Stepwise replacements in a nanobody against an HPr domain-containing protein

Target, an HPr domain-containing protein from Alphaproteobacteria: MSEQTATASAKIINKLGLHIRPSRHFSSLVRSWDAIVTVRNQDRMAAGDSQLDLLMLLANEGTVLEISATGPQAREAVDSLVKLIEDRFGERE

Starting nanobody, numbered sequentially along the chain: EVQLLESGGGEVQPGGSLRLSCAASGFTLSDSFMSWYRQAPGKQREWVSTIILGGLTFYAESVKGRFTISRDNAKNTLYLQMSSLRAEDTAVYYCAKTPVDDDSGRRRGRGPDYWGQGTLVTVKP

Here is the predicted structure of the unmutated complex.
Amino acid sequence: MSEQTATASAKIINKLGLHIRPSRHFSSLVRSWDAIVTVRNQDRMAAGDSQLDLLMLLANEGTVLEISATGPQAREAVDSLVKLIEDRFGERE
Amino acid sequence: EVQLLESGGGEVQPGGSLRLSCAASGFTLSDSFMSWYRQAPGKQREWVSTIILGGLTFYAESVKGRFTISRDNAKNTLYLQMSSLRAEDTAVYYCAKTPVDDDSGRRRGRGPDYWGQGTLVTVKP
Repeated sequence: MSEQTATASAKIINKLGLHIRPSRHFSSLVRSWDAIVTVRNQDRMAAGDSQLDLLMLLANEGTVLEISATGPQAREAVDSLVKLIEDRFGERE
Repeated sequence: EVQLLESGGGEVQPGGSLRLSCAASGFTLSDSFMSWYRQAPGKQREWVSTIILGGLTFYAESVKGRFTISRDNAKNTLYLQMSSLRAEDTAVYYCAKTPVDDDSGRRRGRGPDYWGQGTLVTVKP
């Protein structure tokens, strides 16, 4: 059984950035997949399944996040997280 | 107590349609990440589709364009509308729930934590 690796970059486009609610949605989506997700903002790293780690990325509107995942559902995890970001985490702005 | 009860499986001809239902109890379905998985005989369980908060949906490539996940919040029920069915869609289909929480005890959880009993879909050769 081979582990899959997947990566993508995604730009934060909602006005408030990766604040409390988006971080909760992000971490919950990560937990829905059989994959280990890491998120990077320049020198800052976060475990994708940790709301607290994600908040500490200090990712504002315009920030480009690097998302990487390993595991049986790595591609699904990365693709869904990019789509969540592009949907502005469900925020209107 | 969380319970997930699938129904709607059966036999169907290739090209046919079925709608699967998953009645949820013990939680509000729209507050959770809900998924469908399937397991064909002799194979590992594979992901089919997910619907998350706000109604954003995701599909495995093998079913994209043919299957639609949806929910009815008034009935607390998840659906999978399947169309253009093929023999390779034959499987037991499972409804699954992933908790949406603020980190209450599941910081490193992987995949769904609750599963239904499954409903069998057979697409005749």

Every structure and outcome here is a model's prediction, with no experiment behind it.

1. The replacements are Phe58Thr and Asp103Tyr. Binder Phe58, in CDR2, rests against target Leu29, Ser80 and Lys83, while Asp103, in CDR3, grazes target Arg31. Per the model, binding moves downward from the starting design, which remains the baseline. Thr58 reaches only target Ser80, and Tyr103 meets target Leu52. Threonine is probably too small to cover the surface beneath the ring.

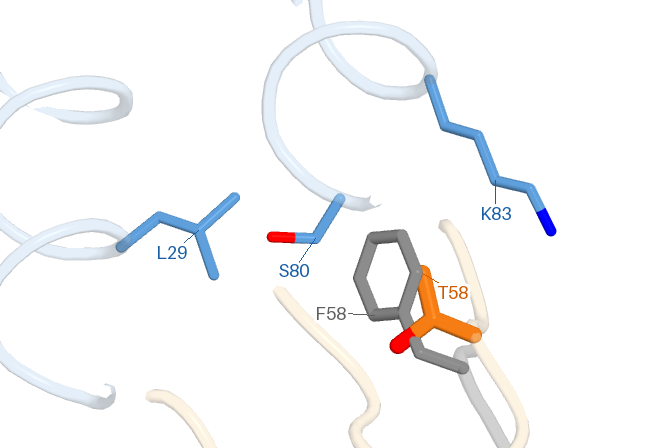
Phe58Thr, with the old side chain gray, the new one orange, and target Leu29, Ser80 and Lys83 blue. Here and below, any dashes link polar atoms that lie close in one sampled model; only those that persist from model to model count as bonds in the text.

2. Asp102Arg and Arg107Trp alter CDR3, where Asp102 has no lasting partner and Arg107 brushes target Asp49. Probably, the pair leaves the binder holding the target far less tightly, and it is dropped. The variant cannot be placed reliably, so contacts offer no explanation.

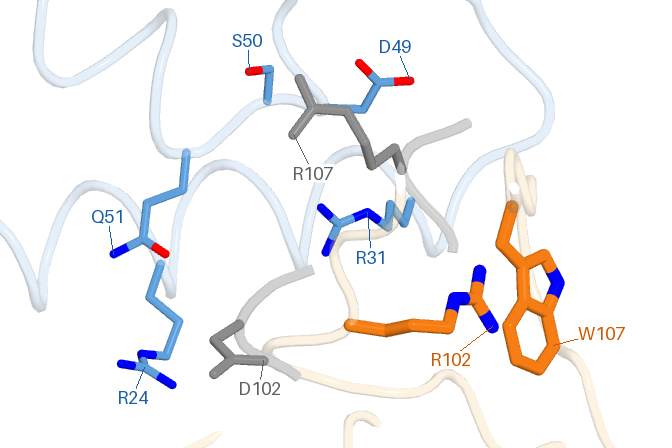
Arg107Trp and Asp102Arg, overlaid on the earlier pose, with target Arg24, Arg31, Asp49, Ser50 and Gln51.

3. Phe33Met comes with Gly111Ala. Phe33, in CDR1, lies on target Ser28 and Leu29, and Gly111, in CDR3, hydrogen-bonds backbone to backbone with target Arg31 and Trp33. The modelled variant performs far worse than the baseline, which stands. Again no dependable binding arrangement emerges, and either replacement could be responsible.

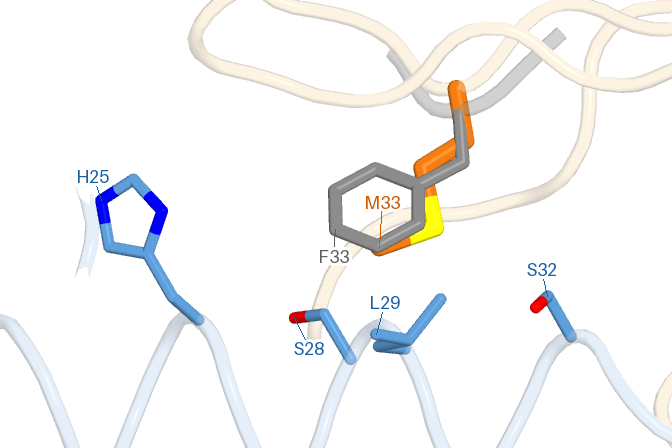
Phe33Met with target His25, Ser28, Leu29 and Ser32.

4. This step pairs Phe33Ile with Gly55Phe. Phe33 touches target Ser28 and Leu29, while Gly55, in CDR2, makes no stable contact. Incorporating both is expected to boost affinity greatly, and the variant becomes the baseline. Ile33 adds target Ser32, and Phe55 lies against target Asp87. Binder Val100 gains contact with target Arg24 and a backbone hydrogen bond to Ser28, and binder Asp101 forms a salt bridge with that arginine. The loops seem to settle better together, though neither replacement can be credited alone.

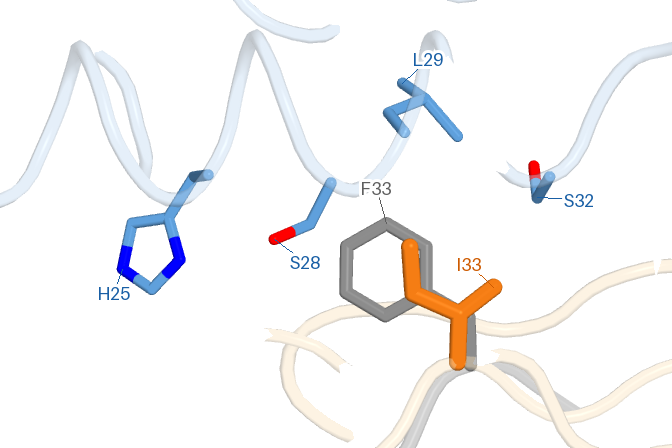
Phe33Ile with target His25, Ser28, Leu29 and Ser32.

5. Next come Phe55Gly and Pro99Val. Phe55 rests on target Asp87, and Pro99, in CDR3, skims target Arg31. The pair is predicted to benefit binding and is carried forward. Neither new residue holds the target steadily. Binder Phe58 takes up target Leu29 as binder Ile52 leaves it, and binder Ile33 and Thr98 lose target Ser32 and Arg31, respectively. These contacts do not explain the gain, though removing proline may relax CDR3.

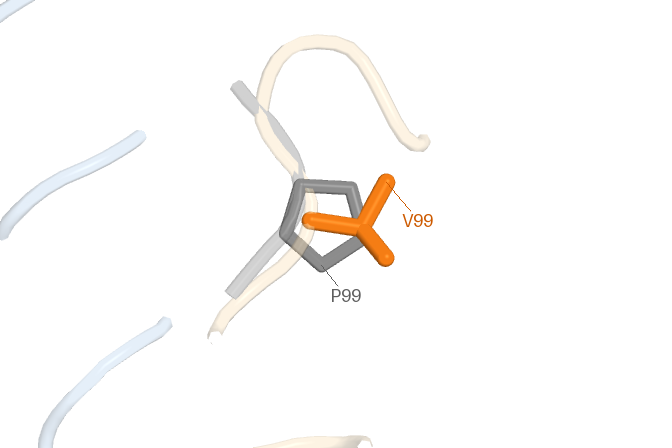
Pro99Val, with no target residue near enough to draw.

6. CDR3 receives Thr98Ala and Gly109His. Thr98 sits against target Ser32, and Gly109 lightly touches target Val30, Arg31, Trp33 through Ala35, and Asp49. What follows for computed binding is no net effect, so the baseline stays. Ala98 keeps target Ser32, suggesting that a small side chain suffices, and His109 only grazes target Arg31. The salt bridge from binder Asp101 to target Arg24 is lost.

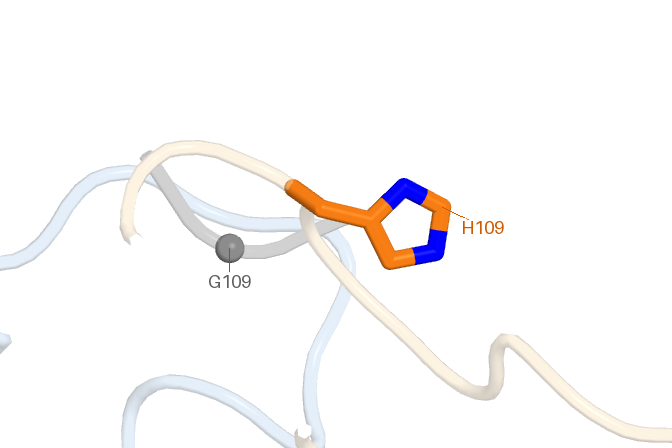
Gly109His, with the old binder overlaid on the new pose and no target residue near enough to draw.

7. Thr57Asp joins Thr98Tyr. Thr57, in CDR2, makes a backbone hydrogen bond to target Lys83, and Thr98 touches target Ser32. Modelled binding moves sharply downward, and neither is kept. Asp57 adds a salt bridge to that lysine and Tyr98 stays on the serine, but binder Gly111 loses its backbone bond to target Arg31. A ring at 98 may displace CDR3.

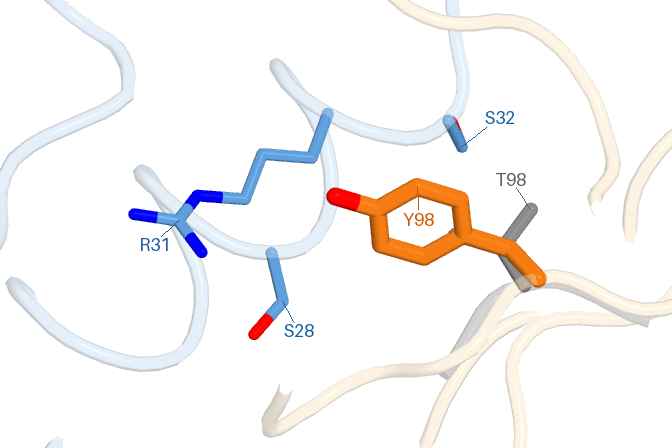
Thr98Tyr with target Ser28, Arg31 and Ser32.

8. Thr98Phe and Gly109Ile replace the threonine on target Ser32 and the glycine skimming the region around target Arg31. The predicted result is a much looser hold, leaving the baseline unchanged. Phe98 keeps the serine, while Ile109 finds no regular partner. Binder Tyr37 and Thr57 lose their respective hydrogen bonds to target Gln73 and Lys83, suggesting that added bulk shifts the binder.

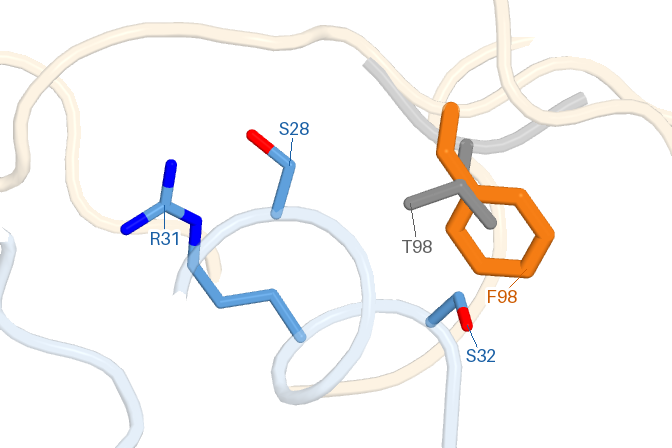
Thr98Phe with target Ser28, Arg31 and Ser32.

9. The replacements are Phe58Val and Asp103Ile. Phe58 spans target Leu29, Ser80 and Lys83, and Asp103 brushes target Arg31. In the model, this variant performs far worse than the baseline and is set aside. Ile103 still brushes the arginine, but Val58 retains only target Ser80. As with threonine, the shorter side chain probably leaves too much surface uncovered.

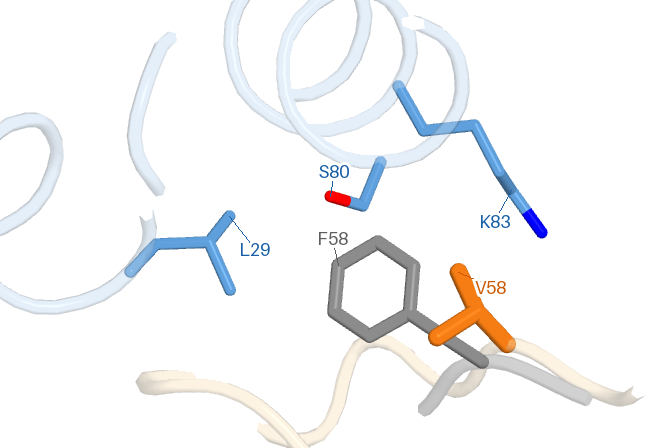
Phe58Val with target Leu29, Ser80 and Lys83.

10. Val100Leu accompanies Gly111Phe in CDR3. Val100 touches target Ser28, and Gly111 bonds to the backbone of target Arg31. Incorporating them is expected to reduce affinity greatly, so both are dropped. Those contacts survive and Phe111 adds target Asp34, while binder Asp101 loses its bridge to target Arg24. That loss is tolerated in step 6, so strain from replacing a flexible glycine may matter more.

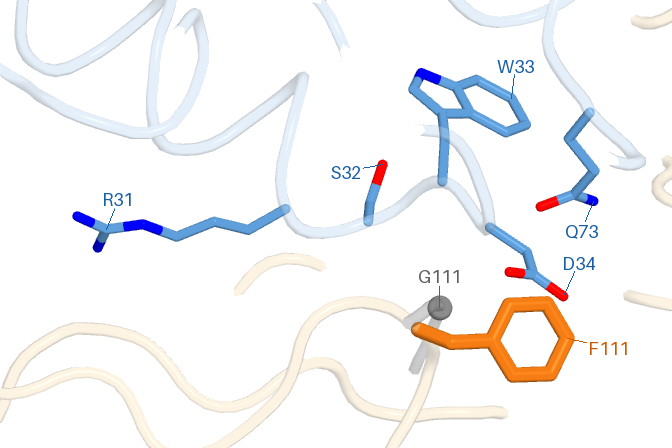
Gly111Phe with target Arg31, Ser32, Trp33, Asp34 and Gln73.

11. This step combines Ile33Phe and Asp101Pro. Ile33 touches target Ser28, and Asp101, in CDR3, lies against target Arg24 in a salt bridge. The pair is predicted to be strongly detrimental to binding, and the baseline holds. Phe33 covers target Ser28 and Leu29, while Pro101 meets target Arg31. The lost charge, a stiffer loop or the restored ring could each contribute.

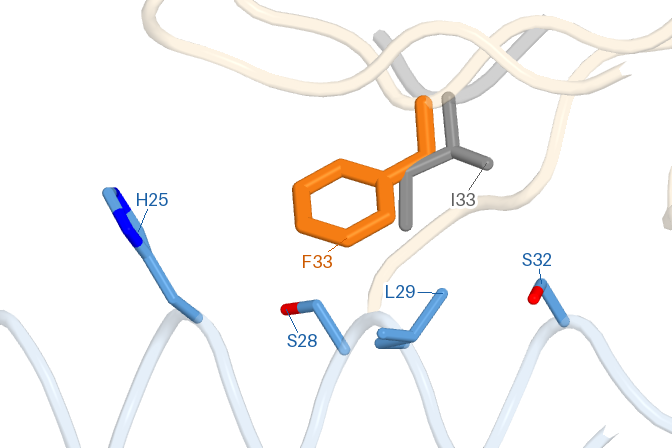
Ile33Phe with target His25, Ser28, Leu29 and Ser32.

12. The binder is changed by Thr98Ser and Gly111Tyr, at residues that contact target Ser32 and the Arg31 backbone, respectively. What follows is a predicted impairment of binding, and neither is retained. Both contacts persist, Tyr111 adds target Asp34, and binder Asp101 loses its bridge to target Arg24. The resemblance to step 10 points tentatively to the ring at 111.

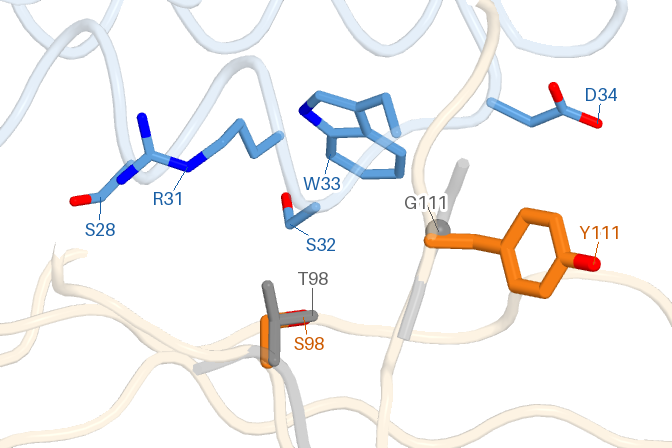
Gly111Tyr and Thr98Ser with target Ser28, Arg31, Ser32, Trp33 and Asp34.

13. Leu29Val in the binder's CDR1 comes with Gly55Phe, and neither old residue engages the target consistently. Per the model, binding moves upward, giving a new baseline. Val29 stays unengaged, while Phe55 lies on target Asp87. Binder Ile33, Ile52 and Val100 gain target Ser32, Leu29 and Arg24, respectively. This packing may outweigh the links lost from binder Tyr37, Phe58 and Asp101 to target Gln73, Leu29 and Arg24. Since step 5 improves while removing Phe55, the ring's own value is uncertain.

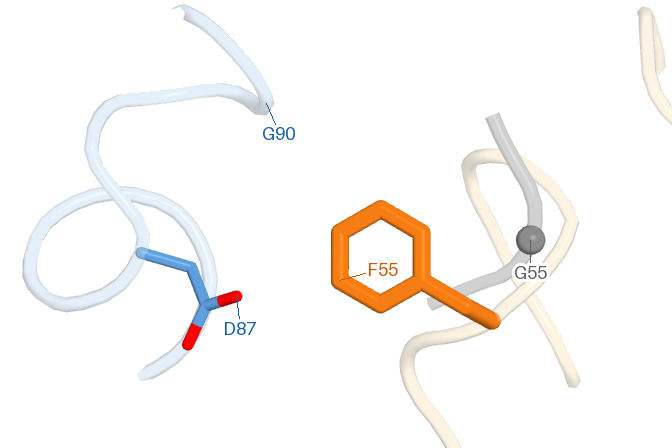
Gly55Phe with target Asp87 and Gly90.

14. Next are Val100Leu and Asp102Gln. Val100 touches target Arg24 and Ser28, and Asp102 now has a salt bridge to target Arg24 and a hydrogen bond to Gln51. Probably, the pair leaves binding far weaker, and it is discarded. Leu100 trades target Ser28 for His25, and Gln102 disengages. Losing the charge pair is a plausible cause, although leucine also features in the decline at step 10.

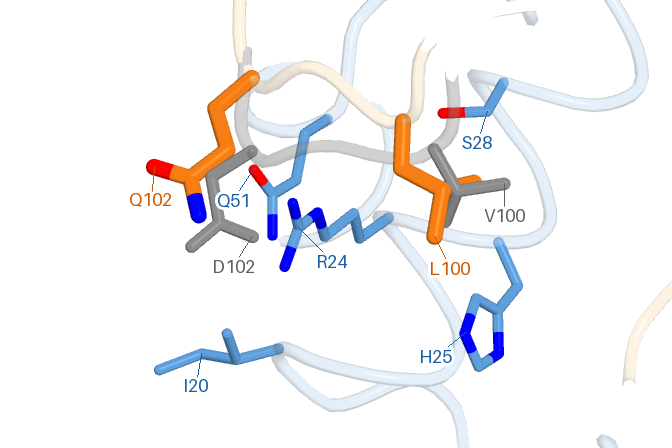
Val100Leu and Asp102Gln with target Ile20, Arg24, His25, Ser28 and Gln51.

15. Ile33Tyr is paired with Leu53Phe. Ile33 rests on target Ser28, Leu29 and Ser32, and Leu53, in CDR2, on target His25 and Leu84. The computed variant performs far worse than the baseline, which remains. Tyr33 hydrogen-bonds to the backbone of target His25 but gives up Ser32, and Phe53 loses target Leu84. Binder Asp101 also loses its bonds to target Ser28 and Arg31. The larger rings may disturb how the loops meet the helices.

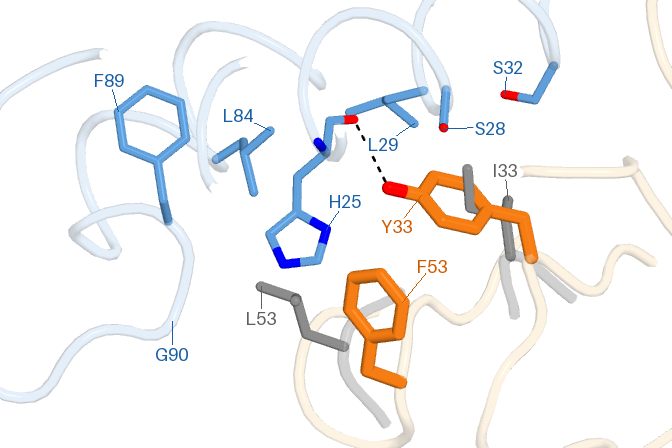
Ile33Tyr and Leu53Phe with target His25, Ser28, Leu29, Ser32, Leu84, Phe89 and Gly90.

16. CDR3 takes Arg108Tyr and Arg110Lys. Arg108 lies near the similarly positive target Arg31, and Arg110 runs along target Asp34, Ala35 and Ile36. Incorporating both is expected to leave affinity about the same, so the baseline stays. Tyr108 rests on target Arg31, and Lys110 gives up target Ile36. Any relief from repulsion may be offset as binder Asp101 loses its salt bridge to target Arg31.

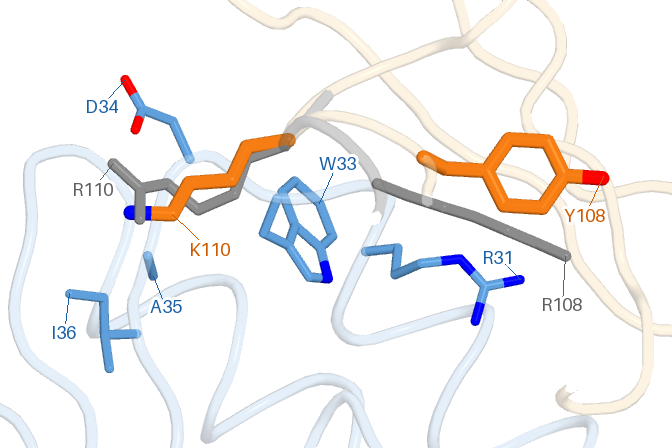
Arg110Lys and Arg108Tyr with target Arg31, Trp33, Asp34, Ala35 and Ile36.

17. The replacements are Leu56His and Gly111Gln. Leu56, in CDR2, contacts target Lys83 and Asp87, and Gly111 bonds to the backbone of target Arg31. Together they are predicted to be highly detrimental to binding and are not kept. His56 hydrogen-bonds to target Asp87 but leaves Lys83, and Gln111 merely grazes target Arg31. The new polar contact apparently cannot repay the lost packing and backbone pairing.

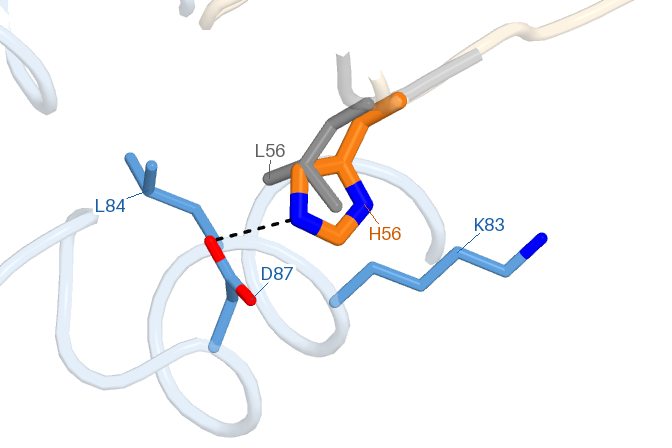
Leu56His with target Lys83, Leu84 and Asp87.

18. Val99Tyr and Gly105Arg change CDR3, where Val99 skims target Ser28 and Arg31 and Gly105 has no lasting partner. No net effect on predicted binding follows, and the baseline stands. Tyr99 skims the same residues and Arg105 stays free, suggesting that both lie at or beyond the interface edge.

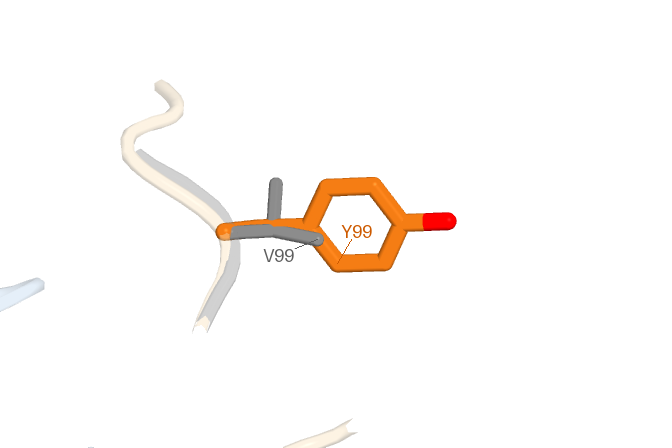
Val99Tyr, with no target residue near enough to draw.

19. Val100Ile accompanies Arg108Lys. Val100 touches target Arg24 and Ser28, and Arg108 sits near target Arg31. Per the model, binding moves neither clearly up nor down, and the baseline is retained. Ile100 adds target His25 and Lys108 has no stable contact, while target Arg31 gains a backbone hydrogen bond with binder Val99 and a salt bridge with binder Asp113. Both conservative replacements seem tolerated, though the added contacts bring no evident gain.

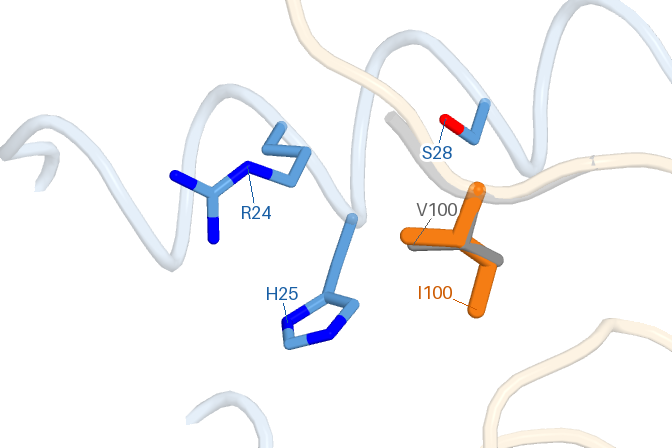
Val100Ile with target Arg24, His25 and Ser28.

The best design is the baseline from step 13, which carries Leu29Val, Phe33Ile, Gly55Phe and Pro99Val. Its interface is confidently modelled, and it is predicted to bind far better than the starting nanobody.

Final sequence: EVQLLESGGGEVQPGGSLRLSCAASGFTVSDSIMSWYRQAPGKQREWVSTIILGFLTFYAESVKGRFTISRDNAKNTLYLQMSSLRAEDTAVYYCAKTVVDDDSGRRRGRGPDYWGQGTLVTVKP

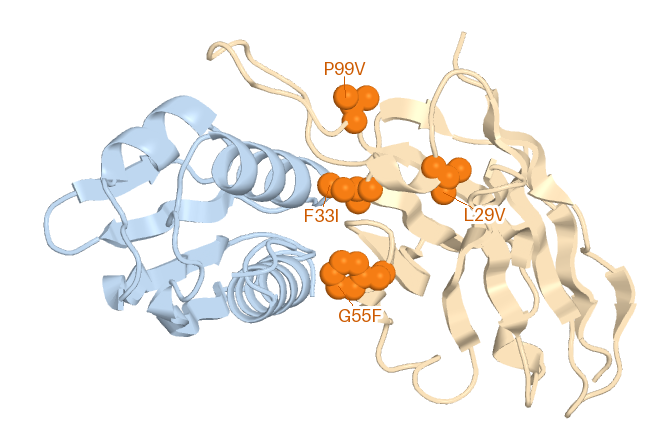
The final complex, with the target pale blue, the binder pale orange, and side chains that differ from the start as orange spheres.

The predictions favor a binder that covers the target's helices with well-sized hydrophobic side chains, although paired replacements make each positional preference an inference. Isoleucine at binder position 33 suits target Ser28, Leu29 and Ser32. Position 58 appears to need the reach of phenylalanine across target Ser80 and Lys83. Around it, binder Ile52 meets target Leu29, Leu53 meets target His25 and Leu84, Phe55 and Leu56 share target Asp87, and framework Trp47 rests on target Trp33 and Glu76.

In CDR3, the predictions favor a small residue at 98, valine or isoleucine at 100, and aspartates at 101 and 102 to complement target Arg31 and Arg24. They also favor glycine at 111, paired with the backbone of target Arg31, since every variant replacing it fares worse. Binder positions 99, 105, 108 and 110 appear more forgiving. The predictions argue against aromatic rings at 33 or 98, short side chains at 58, leucine at 100 and loss of the acids at 101 or 102, and against gaining a new polar contact at the expense of existing packing or backbone pairing.